# Shaping a minibinder against the ELMO domain of mouse ELMO2

The target, the ELMO domain of mouse engulfment and cell motility protein 2: AQRDIIFELRRIAFDAESDPSNVPGSGTEKRKAMYTKDYKMLGFTNHINPALDFTQTPPGMLALDNMLYLAKVHQDTYIRIVLENSSREDKHECPFGRSAIELTKMLCEILQVGELPNEGRNDYHPMFFTHDRAFEELFGICIQLLNKTWKEMRATAEDFNKVMQVVREQITRAL

The starting design, a 64-residue minibinder: SEEFARLMAEFGFVRLRRKIRRLIRALLGDGDYEEFAAALAAEDEADEELMERLEREIYRLRRR

Co-folded model of the target and the binder:
């Protein structure tokens, strides 16, 4: 499931040509057809198997669900953010995947939401069945704030934690 | 009771959902998002009514 979502995120962002299983000469190992360049451009930390970025809970699958919601429901915004940050020659690109994971964790902390559901946890499950998708909408606003803050600070990868702290202060001030 | 615990959990969930919406409205500000903000306010009002109904039912269970 995580792998399928990550393939979809790649497809939406880059108009990707194929599922790895459909590439001639790649049929014995879907992981061999993983596109490390694209995963790096999406800002994942593990460029070979980005599903591993989501194994730590919190935020786990909630971060991946946030990213998918943005990509499907606010597709133009998602594509703009990823493409603005896809230049490998610009040390100032914001790593979208890493940022999305850390931002989701931050929002859970700020809202005092405990460990969010994996399968088998019931205490947050009703919140994520609702049609309003308020948490995912909040994520979309905050990831745009993060991207803007990154650009305004002219940040590099070394500044990641500094940018996250500024974003945290901006969000908590709005409470 | 199981019913009491479920109602308390639902109340807490609705309250959290309202907190999220208020944060969204605060981060968006005024003006450019008026239609979206109106939709959020309508949803918040509906949840206020829901919370009142849940609170009354919780009270009735406590008095039994």
């Amino acid at each position: 499931a995580q792998r399928d979502i990550i393939f979809e995120l790649r497809r939406i962002a880059f108009d990707a040509e194929s599922d790895p299983s459909n590439v001639p000469g790649s049929g014995t190992e879907k992981r061999k057809a993983m596109y490390t360049k694209d995963y790096k451009m999406l800002g994942f930390t593990n460029h070979i198997n980005p599903a591993l970025d989501f194994t730590q809970t919190p935020p786990g699958m909630l971060a991946l669900d946030n990213m998918l919601y943005l990509a499907k429901v606010h597709q133009d915004t998602y594509i703009r953010i990823v493409l603005e940050n896809s230049s490998r020659e610009d040390k100032h690109e914001c790593p979208f995947g890493r940022s999305a994971i850390e931002l989701t964790k931050m929002l859970c902390e700020i809202l005092q939401v405990g460990e969010l559901p994996n399968e088998g946890r019931n205490d947050y499950h009703p919140m994520f069945f609702t049609h309003d998708r308020a948490f995912e909408e909040l994520f979309g606003i905050c990831i745009q704030l993060l991207n803007k803050t990154w650009k305004e600070m002219r940040a590099t990868a070394e500044d990641f934690n500094k940018v996250m702290q500024v974003v945290r202060e901006q969000i908590t001030r709005a409470l | 009771s199981e019913e009491f615990a479920r109602l308390m959990a639902e109340f807490g969930f609705v309250r959290l959902r309202r907190k999220i919406r208020r944060l969204i409205r605060a981060l968006l500000g005024d003006g450019d998002y008026e239609e979206f903000a109106a939709a959020l306010a309508a949803e918040d009002e509906a949840d206020e009514e829901l919370m009142e109904r849940l609170e009354r039912e919780i009270y009735r269970l406590r008095r039994r």

The site is a mostly helical patch where the target's Leu111, Ala134, Phe135, Leu138, Ile141, Ile171, Ala174 and Leu175 form a hydrophobic surface beside the acidic Asp132 and Glu137. The binder lays its first helix across this patch, while its second helix starts with little contact.

All structures and binding effects here are computed rather than measured, so however believable, they remain predictions. Each round makes replacements in the reference, the best design so far, and is judged against it.

## Round 1: Ile24→Met, Phe36→Tyr

The binder's Ile24, on the first helix, rests against target Glu137, Leu138 and Ile141. Its Phe36, on the second helix, has no lasting contact with the target.

The variant ranks about level with the starting design, which remains the reference. Met24 keeps the same partners and Tyr36 reaches target Glu137, while binder Leu16 loses target Val113. New contacts need not add up to a net gain.

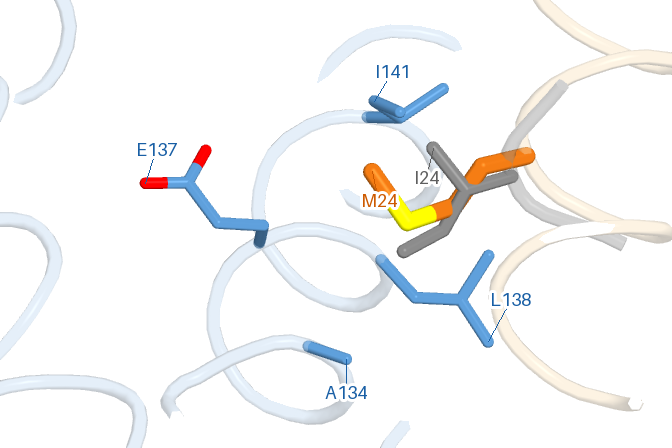
Ile24→Met, with the old side chain gray, the new one orange, and target Ala134, Glu137, Leu138 and Ile141 blue. Throughout, dashed lines are the polar contacts of just the one model drawn; a bond that most other predictions lack is treated as absent in the text.

## Round 2: Arg17→Tyr, Lys19→Met

Both replacements remove a positive charge from the first helix. Arg17 forms a salt bridge with target Asp132, and Lys19 lies against target Leu111.

Together they are predicted to impair binding, and both are discarded. The binder's placement becomes too uncertain to read new contacts. Tyrosine cannot pair its charge with an aspartate as arginine does, which is a likely cause, although Met19 may share the blame.

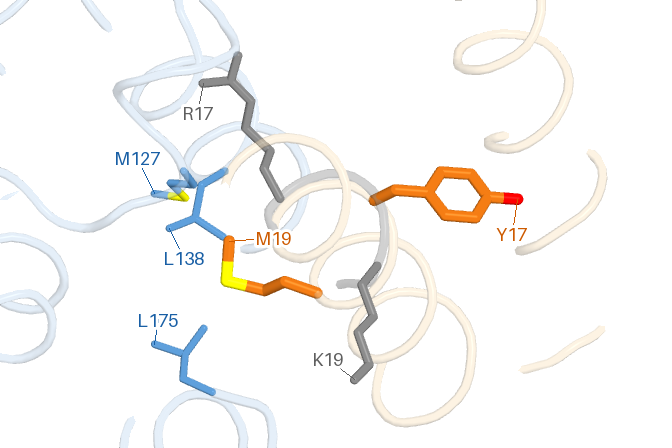
Lys19→Met and Arg17→Tyr, with the old binder overlaid on the new pose and target Met127, Leu138 and Leu175 drawn.

## Round 3: Phe36→Tyr, Ala37→Leu

These neighbours sit on the binder's second helix, and neither consistently touches the target.

The pair ranks slightly higher and enters the reference. Tyr36 just brushes target Glu137, and Leu37 stays off the interface. A hydroxyl may suit this acidic edge, but Tyr36 brings no gain alongside Met24 in round 1, so it cannot take the credit alone.

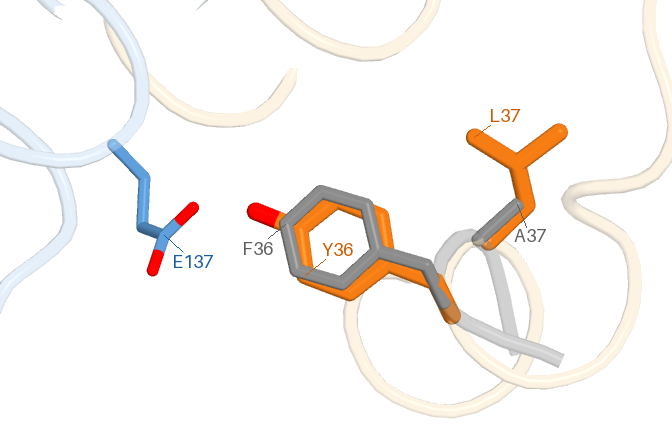
Phe36→Tyr and Ala37→Leu with target Glu137.

## Round 4: Glu35→Asp

Glu35, also on the second helix, has no regular partner on the target.

Predicted binding is essentially unchanged, and the reference keeps glutamate. Asp35 also stays clear of the target, so shortening this side chain while preserving its charge probably matters little to the interface.

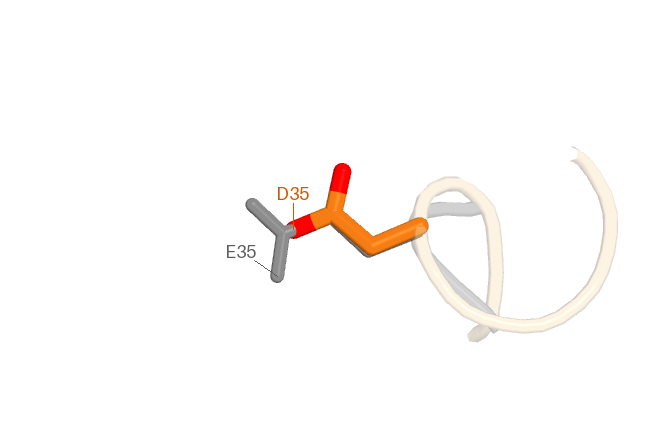
Glu35→Asp, with no target residue near enough to draw.

## Round 5: Leu23→Val, Ile24→Met, Tyr33→Asp

Binder Leu23 nestles among target Leu138, Ile171, Ala174 and Leu175, while Ile24 now meets target Leu138 and Ile141. Tyr33 lies in a binder loop, without steady contact.

This combination outperforms the reference in silico and takes its place. The smaller Val23 gives up Ile171 but keeps its other partners, and Met24 adds target Glu137. Binder Tyr36 now hydrogen-bonds to that same glutamate. The helices may be settling more favorably on the patch, though the three contributions cannot be separated.

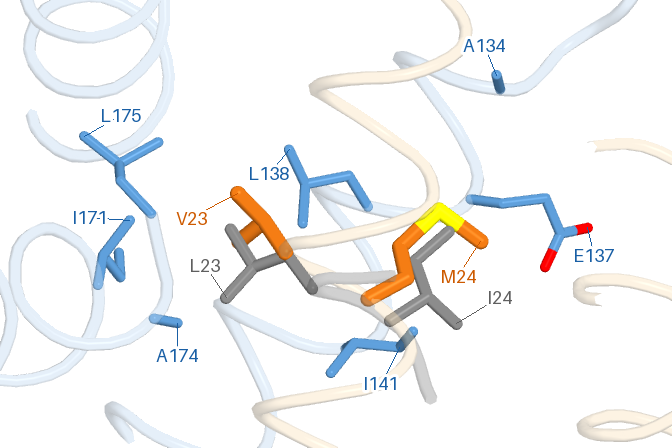
Leu23→Val and Ile24→Met among target residues including Glu137, Leu138, Ile141, Ile171, Ala174 and Leu175.

## Round 6: Leu28→Ile

Leu28, late in the binder's first helix, leans on target Ile141.

The ranking hardly moves, so leucine stays. Ile28 meets the same residue, which suggests that either branching pattern serves for a hydrophobic side chain of this size.

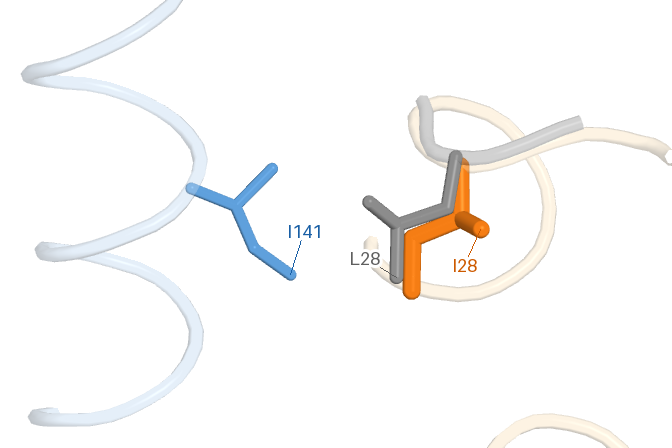
Leu28→Ile beside target Ile141.

## Round 7: Met8→Ile, Gly12→Met, Arg15→Tyr

All three positions lie earlier in the first helix, and none holds a contact with the target.

The variant is predicted to bind about equally well and is not carried forward. None of the new side chains finds a lasting partner, so the added hydrophobic bulk appears to go unused.

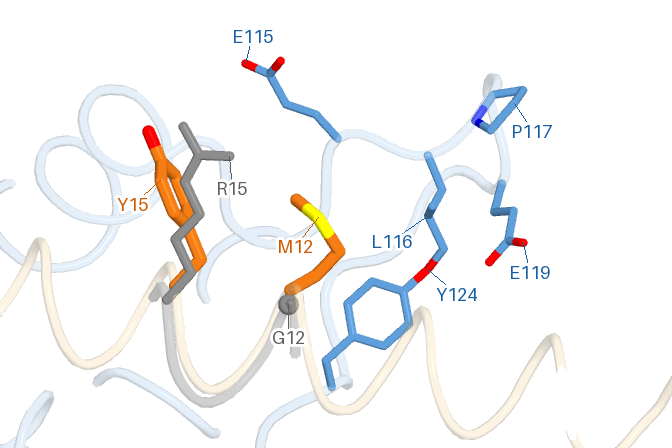
Arg15→Tyr and Gly12→Met with target Glu115, Leu116, Pro117, Glu119 and Tyr124.

## Round 8: Tyr59→Glu

Tyr59 sits toward the end of the binder's second helix, outside the interface.

Glutamate is predicted to improve binding slightly and joins the reference. It does not engage the target either, so contacts do not explain the gain. One possibility is that it stabilizes the helix by pairing with the binder's nearby C-terminal arginines.

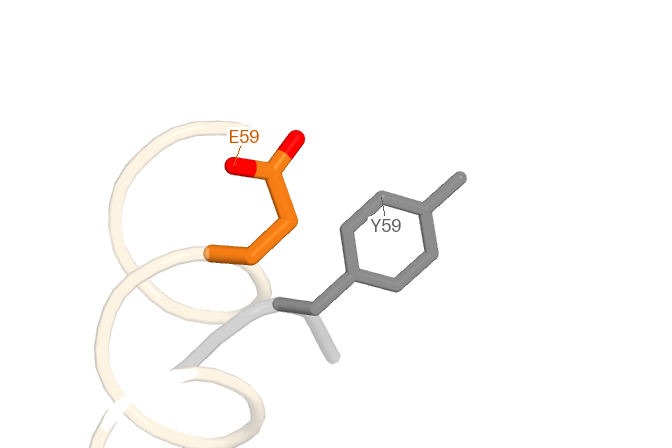
Tyr59→Glu, with no target residue within drawing distance.

## Round 9: Phe13→His, Arg17→Lys, Leu28→Tyr

Along the first helix, Phe13 now touches target His125 and Phe128, Arg17 bridges to target Asp132, and Leu28 meets target Ile141.

The variant ranks far lower and is dropped. No reliable binding arrangement emerges, so the cause is open. Lysine keeps the charge but lacks arginine's flat guanidinium group, which can make paired hydrogen bonds to a carboxylate. Tyrosine may also crowd Ile141, and histidine is more polar than the ring it replaces.

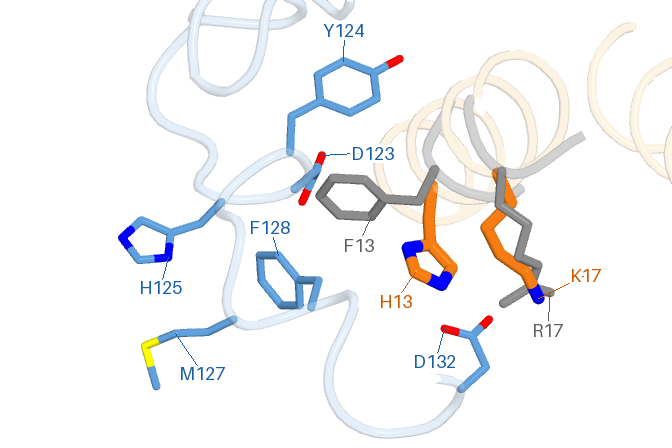
Phe13→His and Arg17→Lys with target residues including His125, Met127, Phe128 and Asp132.

## Round 10: Phe13→Ala, Glu34→Pro, Leu40→Ile

Alanine removes the binder ring that lies against target His125 and Phe128. Glu34 and Leu40, on the second helix, have no stable target partners.

By a slight margin, this design outperforms the reference in silico and replaces it. None of the new residues holds a target contact, although binder Tyr36 gains packing against target Glu137. The ring at position 13 therefore seems dispensable. Proline is often comfortable at the start of a helix, where position 34 lies, but the source of the gain is unresolved.

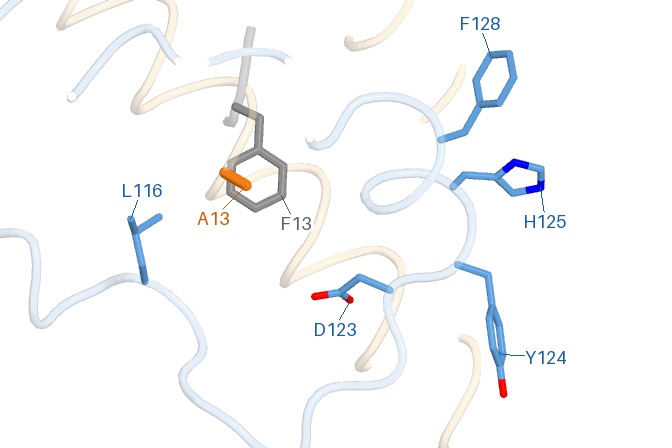
Phe13→Ala with target Leu116, Asp123, Tyr124, His125 and Phe128.

## Round 11: Arg21→Asn, Ala26→Trp

On the first helix, Arg21 joins Arg17 in salt-bridging to target Asp132, and the small Ala26 faces target Ala174.

The result is predicted to bind worse, leaving the reference as it is. Asn21 loses the bridge. Trp26 reaches target Arg173 as well as Ala174, but binder Leu27 loses target Ile171 and Ala174. The missing charge, a bulky ring displacing its neighbour, or both could be responsible. New contacts near the binder's N-terminus do not compensate.

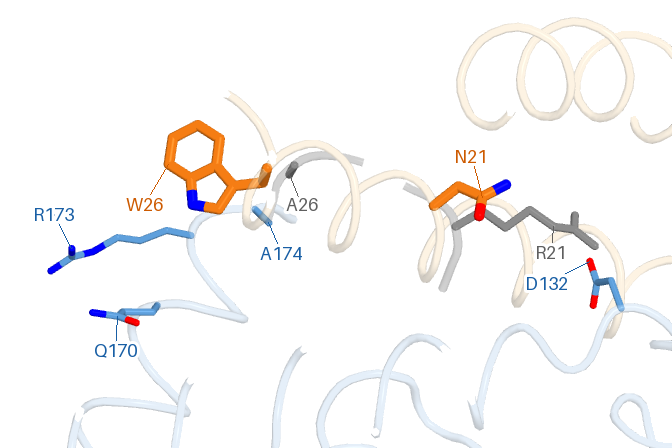
Ala26→Trp and Arg21→Asn with target Asp132, Gln170, Arg173 and Ala174.

## Round 12: Ala5→Arg, Leu16→Asp, Met24→Ile

In the first helix, Ala5 is free of the target, Leu16 grazes target Leu111, and Met24 spans target Glu137, Leu138 and Ile141.

This set underperforms in silico and is set aside. The binder shifts, with Asp16 touching target Val113 and hydrogen-bonding to target His125. Ile24 loses Glu137, and Arg5 finds no partner. Binder Ile20, Val23 and Leu27 lose target Leu111, Leu175 and Ile171, respectively. Plausibly, a charge beside the hydrophobic face draws the helix out of place, though Asp16 is not tested alone.

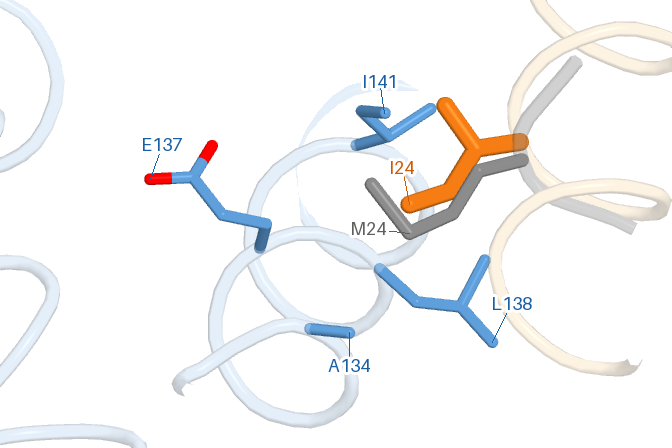
Met24→Ile with target Ala134, Glu137, Leu138 and Ile141.

## Round 13: Arg6→Thr, Ala9→Ile, Tyr36→Arg

Arg6 and Ala9, early in the first helix, make no persistent target contact. Binder Tyr36 lies against target Glu137 and hydrogen-bonds to it.

The two designs rank about the same, so the reference stands. In a shifted pose, Arg36 forms a salt bridge with Glu137 and touches target Ile141. Ile9 skims target Phe128, and Thr6 stays unengaged. Glu137 seems to accept either a charged or a neutral hydrogen-bond donor.

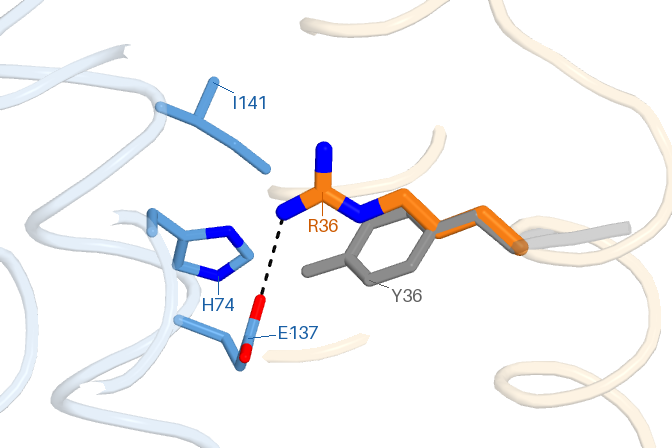
Tyr36→Arg with target His74, Glu137 and Ile141.

## Round 14: Met24→Ile

This replacement restores the starting residue where binder Met24 contacts target Glu137, Leu138 and Ile141.

No clear change in binding is predicted, and methionine is retained. Ile24 keeps Glu137 and Leu138 but loses Ile141. Both hydrophobic residues appear adequate, which suggests that the gain in round 5 and the loss in round 12 depend on the accompanying replacements.

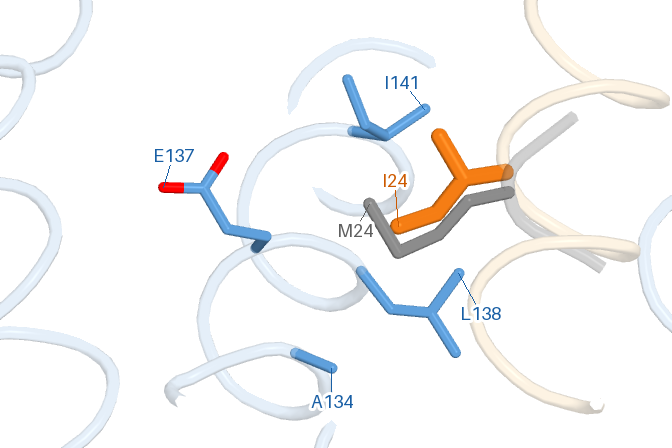
Met24→Ile beside target Ala134, Glu137, Leu138 and Ile141.

## The final design

The best design overall is the one from round 10: SEEFARLMAEFGAVRLRRKIRRVMRALLGDGDDPEYLAAIAAEDEADEELMERLEREIERLRRR

It carries Phe13→Ala, Leu23→Val, Ile24→Met, Tyr33→Asp, Glu34→Pro, Phe36→Tyr, Ala37→Leu, Leu40→Ile and Tyr59→Glu. It ranks far higher than the starting design, although its interface is predicted with only moderate confidence.

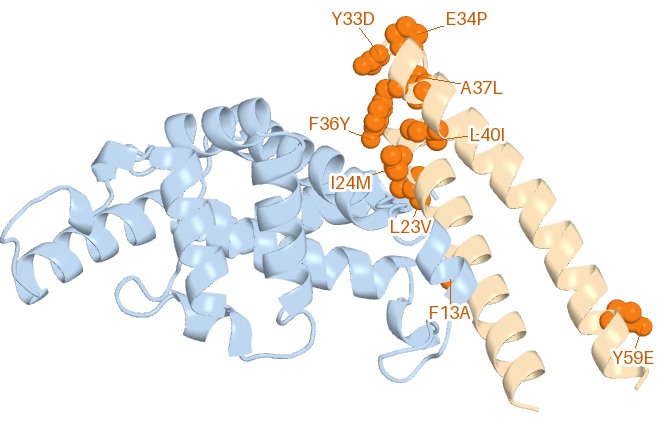
The final complex, with the target pale blue, the binder pale orange, and side chains that differ from the start as orange spheres.

## What this target wants from a binder

The predictions favor a helical face of small and medium hydrophobic side chains. Binder Ile20 covers target Leu111, Ala134, Phe135 and Leu138, with binder Lys19 also against Leu111. Binder Val23, Ala26 and Leu27 together cover the target's Ile171, Ala174 and Leu175. Near target Ile141, position 24 accepts methionine or isoleucine, and position 28 leucine or isoleucine. Ile20 and Leu27 are never replaced, so their importance is inferred from contacts alone.

At the acidic edge, the favored designs keep Arg17 and Arg21 for target Asp132, and a donor such as tyrosine or arginine at position 36 for target Glu137. Binder Glu43 and Asp47 remain close to Asp132, a possible repulsion that goes untested.

The predictions argue against replacing Arg17 or Arg21, putting large aromatics at positions 26 or 28, or placing an acid at position 16. Each warning comes from combined replacements and is therefore provisional. Extra contacts at the periphery bring little predicted benefit, and the higher-ranking designs all keep both the hydrophobic face and the salt bridges in place.